# Changing a nanobody against NrdH-redoxin

The target is NrdH-redoxin from an Actinomycetes bacterium: MTAVTYYGAEWCSDCRRSKKLMDTLGVAYLEQNVEESAELAAKAEAIAGRKNIPVIVFEDGVHLVEPSDADLYAELKIRGLAT

The starting nanobody, numbered sequentially along its chain: QVQLVESGGSLVQPGGSLRLSCAASGRTDSIYSMGWFRQAPGKEREFVAAILLKTGKTNYADSAKGRFTLSRDNTKNTVYLQMNSLKPDDTAVYYCAAVGGRRRGGATESDIYWGQGTQVTVSS

Every structure and binding effect here is computed, and none is measured.

## Arginine 104 to glutamate, glutamate 109 to asparagine

Q: In the binder's CDR3 loop, Arg104 lies against the target's like-charged Arg50. Glu109 forms a salt bridge with that arginine and touches target His63 and Val65. Is predicted binding better after both changes?

A: No, it is far worse than for the parent, our starting design, and no reliable pose emerges. The loss of the salt bridge may outweigh any relief from repulsion.

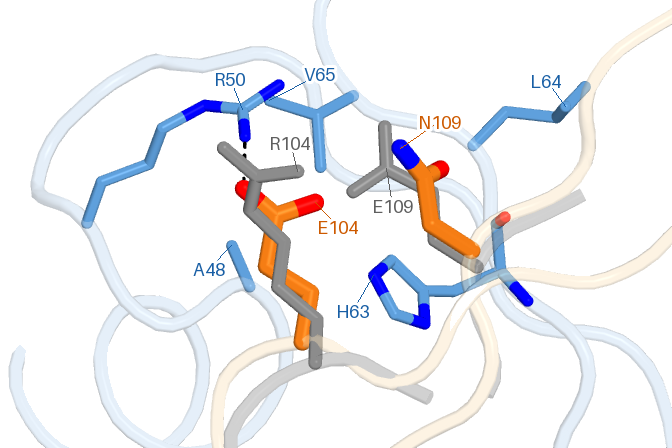
Arginine 104 to glutamate and glutamate 109 to asparagine near target Arg50, His63 and Val65, with old side chains gray, new ones orange and target residues blue. The close-ups each come from a single predicted structure, whose polar contacts are dashed; only those that persist from model to model count as bonds in the text.

## Serine 110 to leucine, isoleucine 112 to valine

Q: Ser110 in CDR3 pairs backbones with target His63, touches Leu64 and hydrogen-bonds to Glu75. Binder Ile112 rests on target Asp71. Does this mutant outperform the parent?

A: No, it is predicted to underperform badly, with no dependable pose. Leucine lacks serine's hydroxyl and may crowd the site, though either change could contribute.

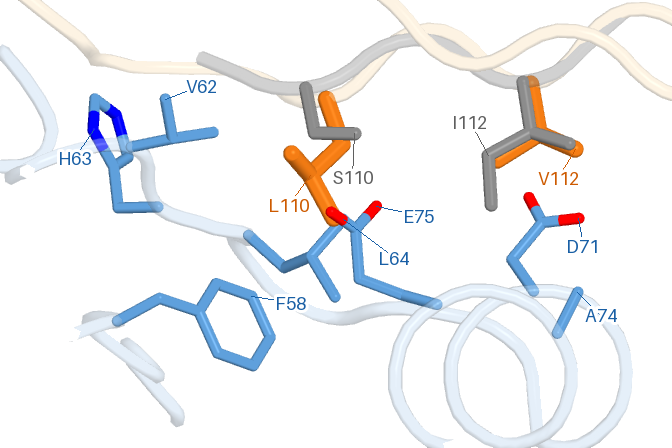
Serine 110 to leucine and isoleucine 112 to valine, overlaid on the parent's pose near target Leu64, Asp71 and Glu75.

## Threonine 108 to serine

Q: Thr108 in CDR3 leans on target Val62 and makes backbone hydrogen bonds with His63. Were the binder to carry serine here, how would it fare?

A: Far worse, by prediction, and its placement becomes uncertain. Serine keeps the hydroxyl but drops a methyl group, which probably helps with packing or with holding the backbone extended.

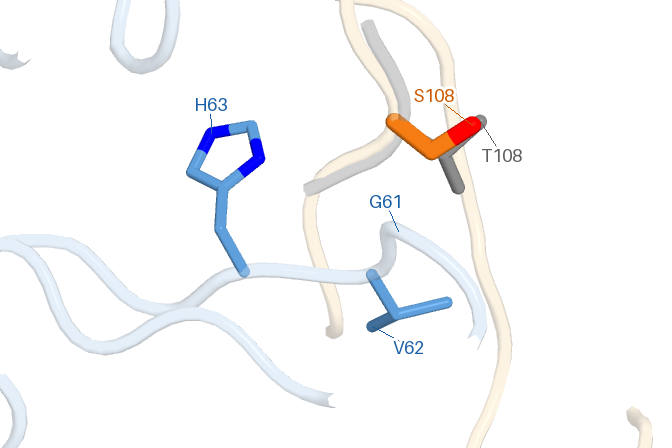
Threonine 108 to serine beside target Gly61, Val62 and His63.

## Arginine 104 to valine, alanine 107 to serine

Q: Binder Arg104 still sits against target Arg50, while Ala107, also in CDR3, grazes target Ile47 and His63. Do these changes weaken or strengthen the grip?

A: They strengthen the predicted grip, and this mutant becomes the parent. Val104 only skims the target. Binder Ser107 and Glu109 gain hydrogen bonds to target His63, while binder Tyr32 loses one to target Arg79. Less repulsion, the new bonds or both may be responsible.

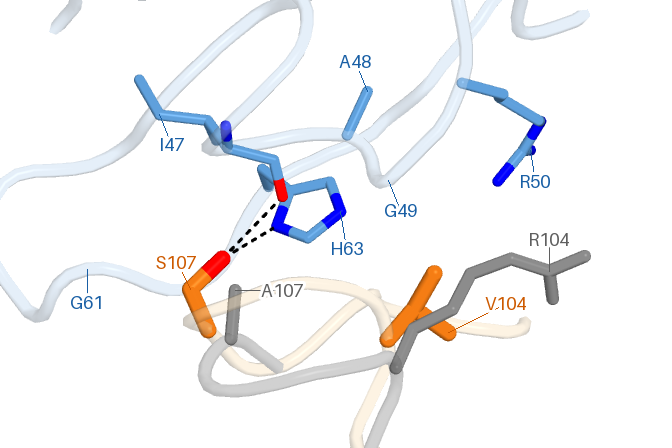
Arginine 104 to valine and alanine 107 to serine near target Ile47, Arg50 and His63.

## Tyrosine 32 to phenylalanine, serine 110 to tyrosine

Q: Tyr32 in CDR1 and Ser110 in CDR3 both hydrogen-bond to target Glu75. Is binding better after replacing them?

A: No, it is computed to be far worse, without a convincing pose. Phenylalanine has no hydroxyl to offer, and tyrosine may be too large for serine's place.

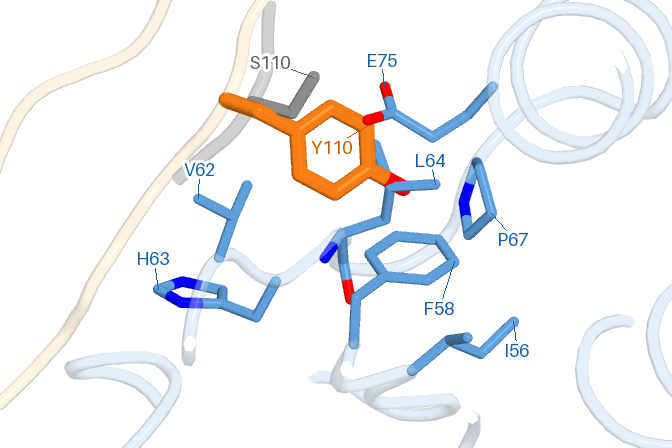
Serine 110 to tyrosine, overlaid on the parent's pose near target His63, Leu64 and Glu75.

## Serine 107 to aspartate, glutamate 109 to glutamine

Q: Both binder residues hydrogen-bond to target His63, and Glu109 also pairs with target Arg50. Does a mutant that moves the negative charge from 109 to 107 outperform the parent?

A: No, its predicted binding falls far behind, and the pose is unresolved. Glutamine keeps glutamate's size but cannot form a salt bridge, and aspartate at 107 apparently fails to compensate.

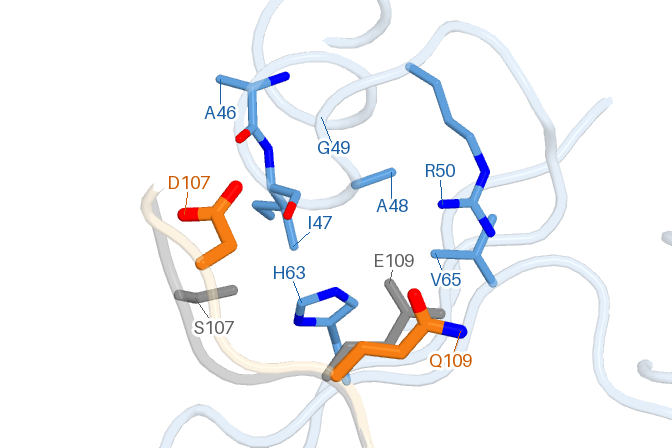
Serine 107 to aspartate and glutamate 109 to glutamine near target Arg50 and His63.

## Threonine 108 to alanine, glutamate 109 to valine

Q: Binder Thr108 and Glu109 run along the target strand bearing Val62, His63 and Val65, with the glutamate reaching target Arg50. How would the binder fare with two small nonpolar residues instead?

A: It is expected to fare far worse, and no trustworthy pose appears. Threonine's branch and glutamate's charge vanish together, so either loss could be decisive.

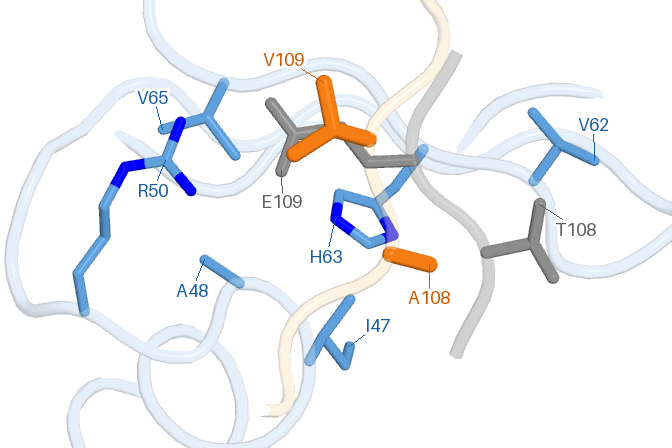
Threonine 108 to alanine and glutamate 109 to valine, overlaid on the parent's pose near target Arg50, Val62 and His63.

## Tyrosine 32 to histidine, serine 107 to threonine

Q: Binder Tyr32 hydrogen-bonds to target Glu75, and binder Ser107 to target His63. Would you say these changes weaken or strengthen the grip?

A: They weaken it in the prediction. Thr107 keeps the His63 bond and adds one to the backbone of target Ile47, but His32 finds no stable contact and binder Glu109 loses its His63 bond. Histidine may be too short to reach Glu75.

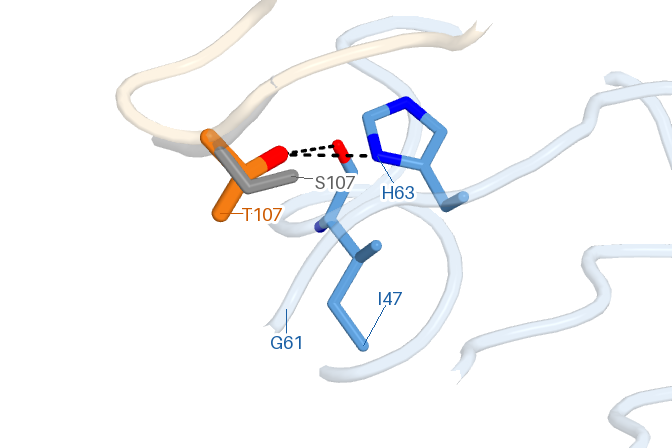
Serine 107 to threonine beside target Ile47, Gly61 and His63.

## Leucine 52 to arginine

Q: Leu52 in CDR2 has no lasting contact with the target. Is binding better with arginine here?

A: Better, yes, as modelled, and this is the new parent. Arg52 lies near the like-charged target Arg79. Binder Val99 now meets target Ile78, while binder Trp114 loses a hydrogen bond to target Asp71. These contacts do not readily explain the gain.

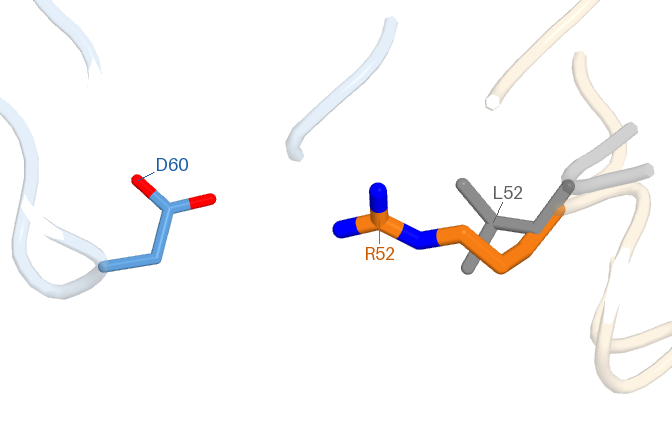
Leucine 52 to arginine near target Asp60.

## Serine 33 to proline, arginine 52 to isoleucine

Q: Ser33 in CDR1 brushes target Ile78, and binder Arg52 neighbors target Arg79. Does this mutant outperform the parent?

A: No, it underperforms by a wide predicted margin. Pro33 presses against Ile78, but Ile52 holds no contact and binder Glu109 loses its hydrogen bond to target His63. Giving up arginine probably costs something, and proline may also strain the loop.

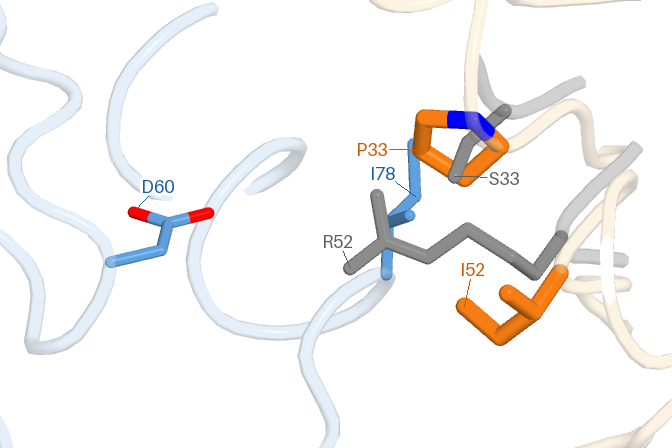
Serine 33 to proline and arginine 52 to isoleucine near target Asp60 and Ile78.

## Asparagine 59 to serine

Q: Asn59 in CDR2 lightly touches target Lys77, Ile78 and Gly80. Were the binder to carry serine, how would it compare with the parent?

A: Far worse, the computation says. Ser59 only grazes Ile78. Binder Trp114 regains its bond to target Asp71, while binder Glu109 loses its bond to target His63. Shorter reach may matter, but hardly explains so large a drop.

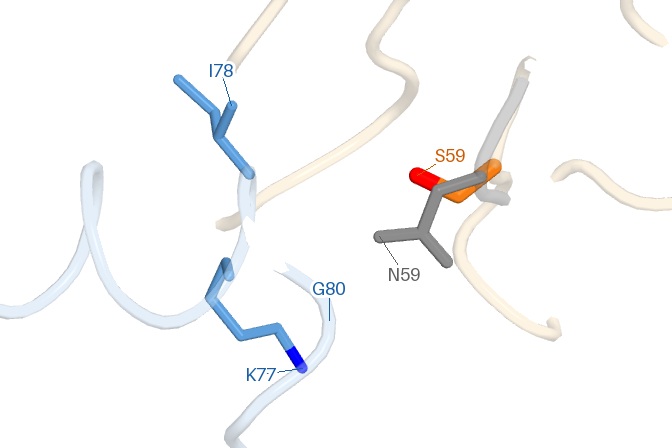
Asparagine 59 to serine beside target Lys77, Ile78 and Gly80.

## Isoleucine 112 to leucine

Q: Ile112 in CDR3 now rests on Asp71 and Glu75 of a target helix. Does its isomer weaken or strengthen the grip?

A: Neither: predicted binding is essentially unchanged, and the parent stays. Leu112 keeps the Asp71 packing alone, suggesting some tolerance of shape here.

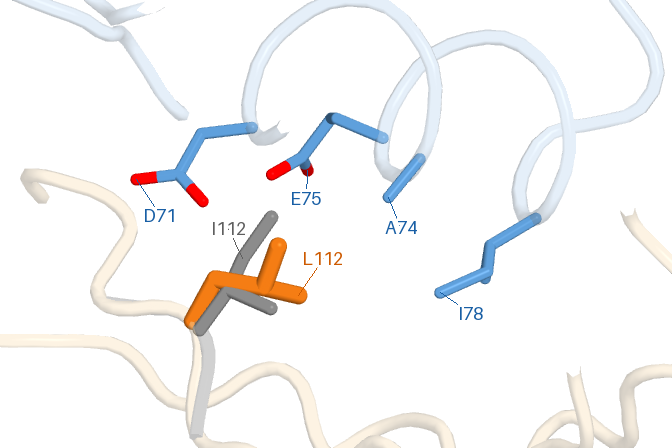
Isoleucine 112 to leucine near target Asp71, Ala74 and Glu75.

## Serine 110 to leucine

Q: Binder Ser110 links His63 and Leu64 of the target strand with Glu75 of the helix. Is binding better when leucine here is the only change?

A: No, it is predicted to be far worse, with no credible pose. This change is therefore damaging by itself, probably through added bulk, the missing hydroxyl or both.

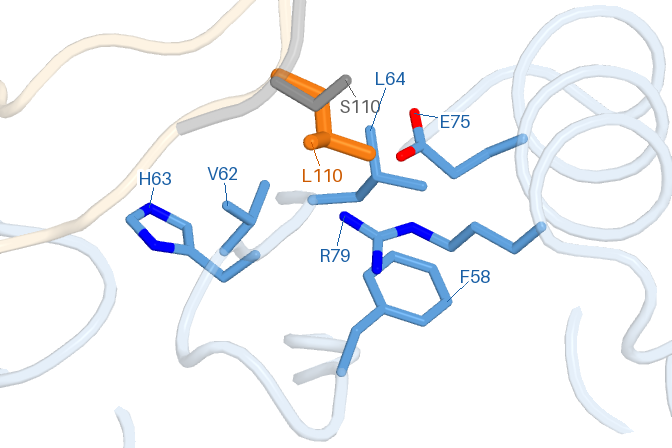
Serine 110 to leucine, overlaid on the parent's pose near target His63, Leu64 and Glu75.

## Valine 104 to tryptophan, glycine 105 to tyrosine

Q: In CDR3, Val104 skims target residues Ile47 through Arg50 and His63, while Gly105 brushes target Ala46 and Gly49. Does a mutant with two aromatic rings here outperform the parent?

A: No, its modelled binding is weaker. Trp104 settles on Gly49, Tyr105 finds no regular partner, and binder Ser107 and Glu109 lose their hydrogen bonds to His63. The bulk may distort the loop.

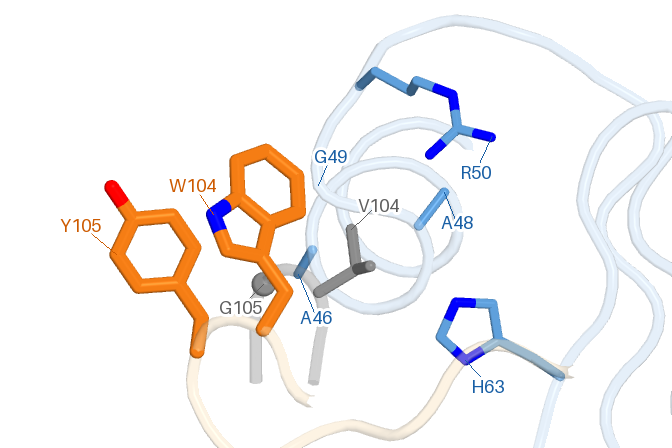
Valine 104 to tryptophan and glycine 105 to tyrosine near target Ala46, Gly49 and Arg50.

## Alanine 50 to threonine

Q: Ala50 in CDR2 sits against target Ile78. How would the binder fare with threonine in its place?

A: Worse than the parent, by prediction. Thr50 still meets Ile78, but binder Phe47 no longer packs there. Binder Tyr32 loses its bond to target Glu75, although binder Trp114 gains one to target Asp71. The larger side chain may shift how the helix is seated.

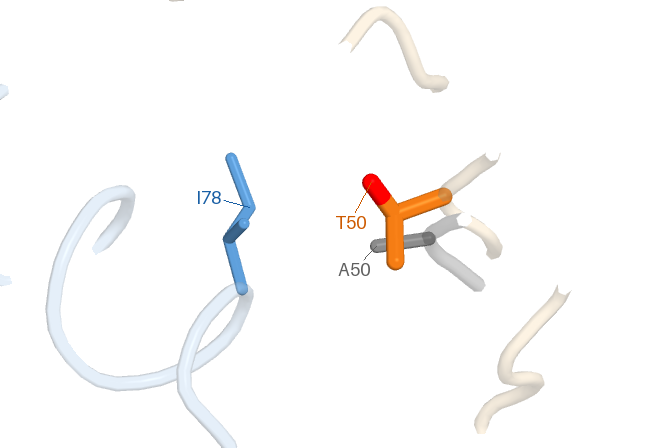
Alanine 50 to threonine beside target Ile78.

## Serine 33 to glycine, asparagine 59 to tryptophan

Q: Binder Ser33 and Asn59 both graze target Ile78, and Asn59 also brushes target Lys77 and Gly80. Can you tell whether these changes weaken or strengthen the grip?

A: They strengthen the computed grip, and this mutant becomes the parent. Trp59 lies against target Arg79 and Gly80, while Gly33 still just grazes Ile78. Binder Val99 gains packing with target Glu75 and binder Trp114 bonds to target Asp71, though binder Phe47 and Ile112 lose some packing. The broad ring plausibly helps by covering the helix end, but glycine may contribute too.

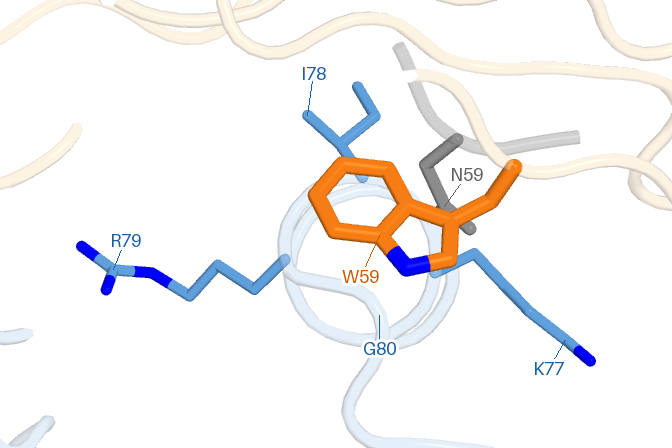
Asparagine 59 to tryptophan beside target Lys77, Ile78, Arg79 and Gly80.

## Tyrosine 32 to leucine, isoleucine 112 to leucine

Q: Binder Tyr32 now hydrogen-bonds to target Glu75 and Arg79, and binder Ile112 touches target Asp71. Is binding better with leucine at both positions?

A: No, the prediction is far worse. Leu112 spreads over target Asp71, Ala74 and Glu75, but Leu32 merely grazes target Val62, and binder Glu109 loses its bond to target His63 and its packing with Val65. Since Leu112 alone is neutral in an earlier parent, losing tyrosine is the likelier cause.

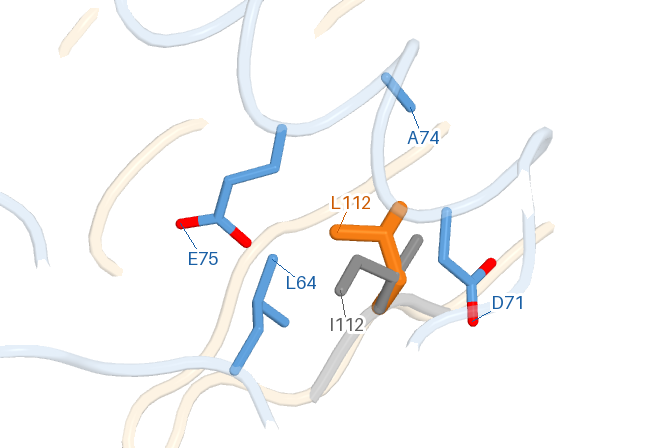
Isoleucine 112 to leucine near target Leu64, Asp71, Ala74 and Glu75.

## Threonine 108 to valine

Q: Binder Thr108 still leans on target Val62 and pairs backbones with His63. Does the valine mutant outperform the parent?

A: No, they are predicted to perform alike, so threonine stays. Val108 keeps the same contacts. Set beside the poor result for serine, this suggests that the branched shape matters more than the hydroxyl.

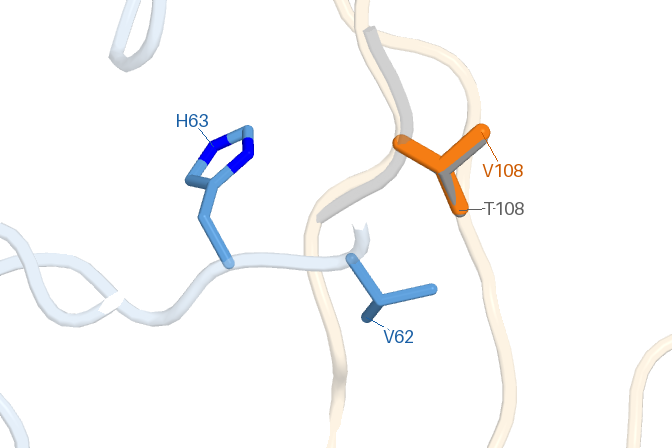
Threonine 108 to valine beside target Val62 and His63.

## Isoleucine 51 to phenylalanine

Q: Ile51 in CDR2 scarcely reaches target Ile78. Were the binder to carry phenylalanine, how would it fare?

A: On par with the parent, by prediction, and the change is not kept. Phe51 touches Ile78 just as lightly, so the ring probably adds little to the interface.

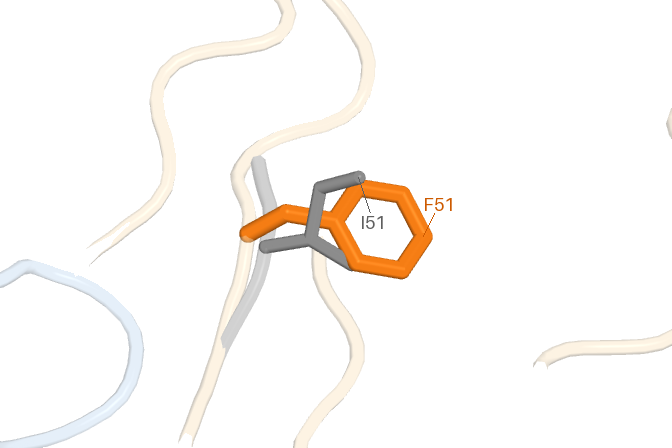
Isoleucine 51 to phenylalanine, with no target residue close enough to be drawn.

## What this target wants from a binder

The best design is predicted to bind far better than the start, with a confidently modelled interface. It carries serine 33 to glycine, leucine 52 to arginine, asparagine 59 to tryptophan, arginine 104 to valine and alanine 107 to serine.

Its sequence: QVQLVESGGSLVQPGGSLRLSCAASGRTDSIYGMGWFRQAPGKEREFVAAIRLKTGKTWYADSAKGRFTLSRDNTKNTVYLQMNSLKPDDTAVYYCAAVGGRRVGGSTESDIYWGQGTQVTVSS

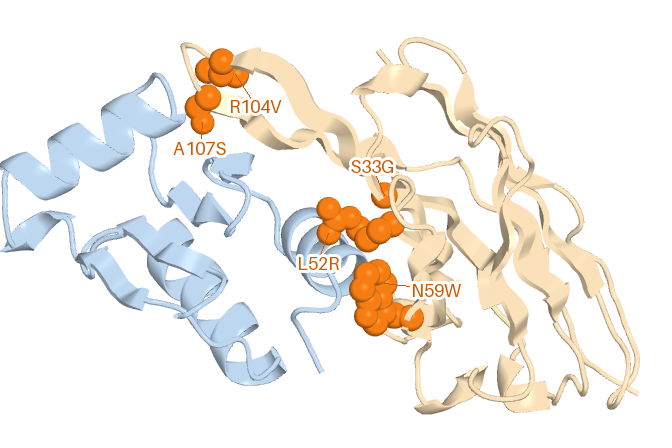
The whole final complex, with the target pale blue, the binder pale orange and side chains that differ from the start as orange spheres.

The predictions favor a CDR3 that pairs its backbone with the target strand at His63. Along that stretch, they favor a small hydrogen-bonding residue at binder position 107, branched threonine or valine at 108, glutamate at 109 for target Arg50 and His63, and serine at 110 for target Glu75. Every mutant lacking Glu109 fares far worse, although each carries another change too.

Against the target helix, they favor tyrosine at binder position 32, a small alanine at 50, and isoleucine or leucine at 112. Binder Val99 and the framework aromatics Phe37, Phe47 and Trp114 also cover this helix, but remain untested. Tryptophan at 59 is favored together with glycine at 33, as is valine at 104 together with serine at 107. Arginine at 52 helps for reasons that remain unclear.

The predictions argue against bulky residues at binder position 110, paired aromatics at 104 and 105, and serine at 59 or 108. They also warn against judging a change by its new contacts alone, since several mutants gain one locally, lose hydrogen bonds to target His63 or Glu75, and are expected to bind less well.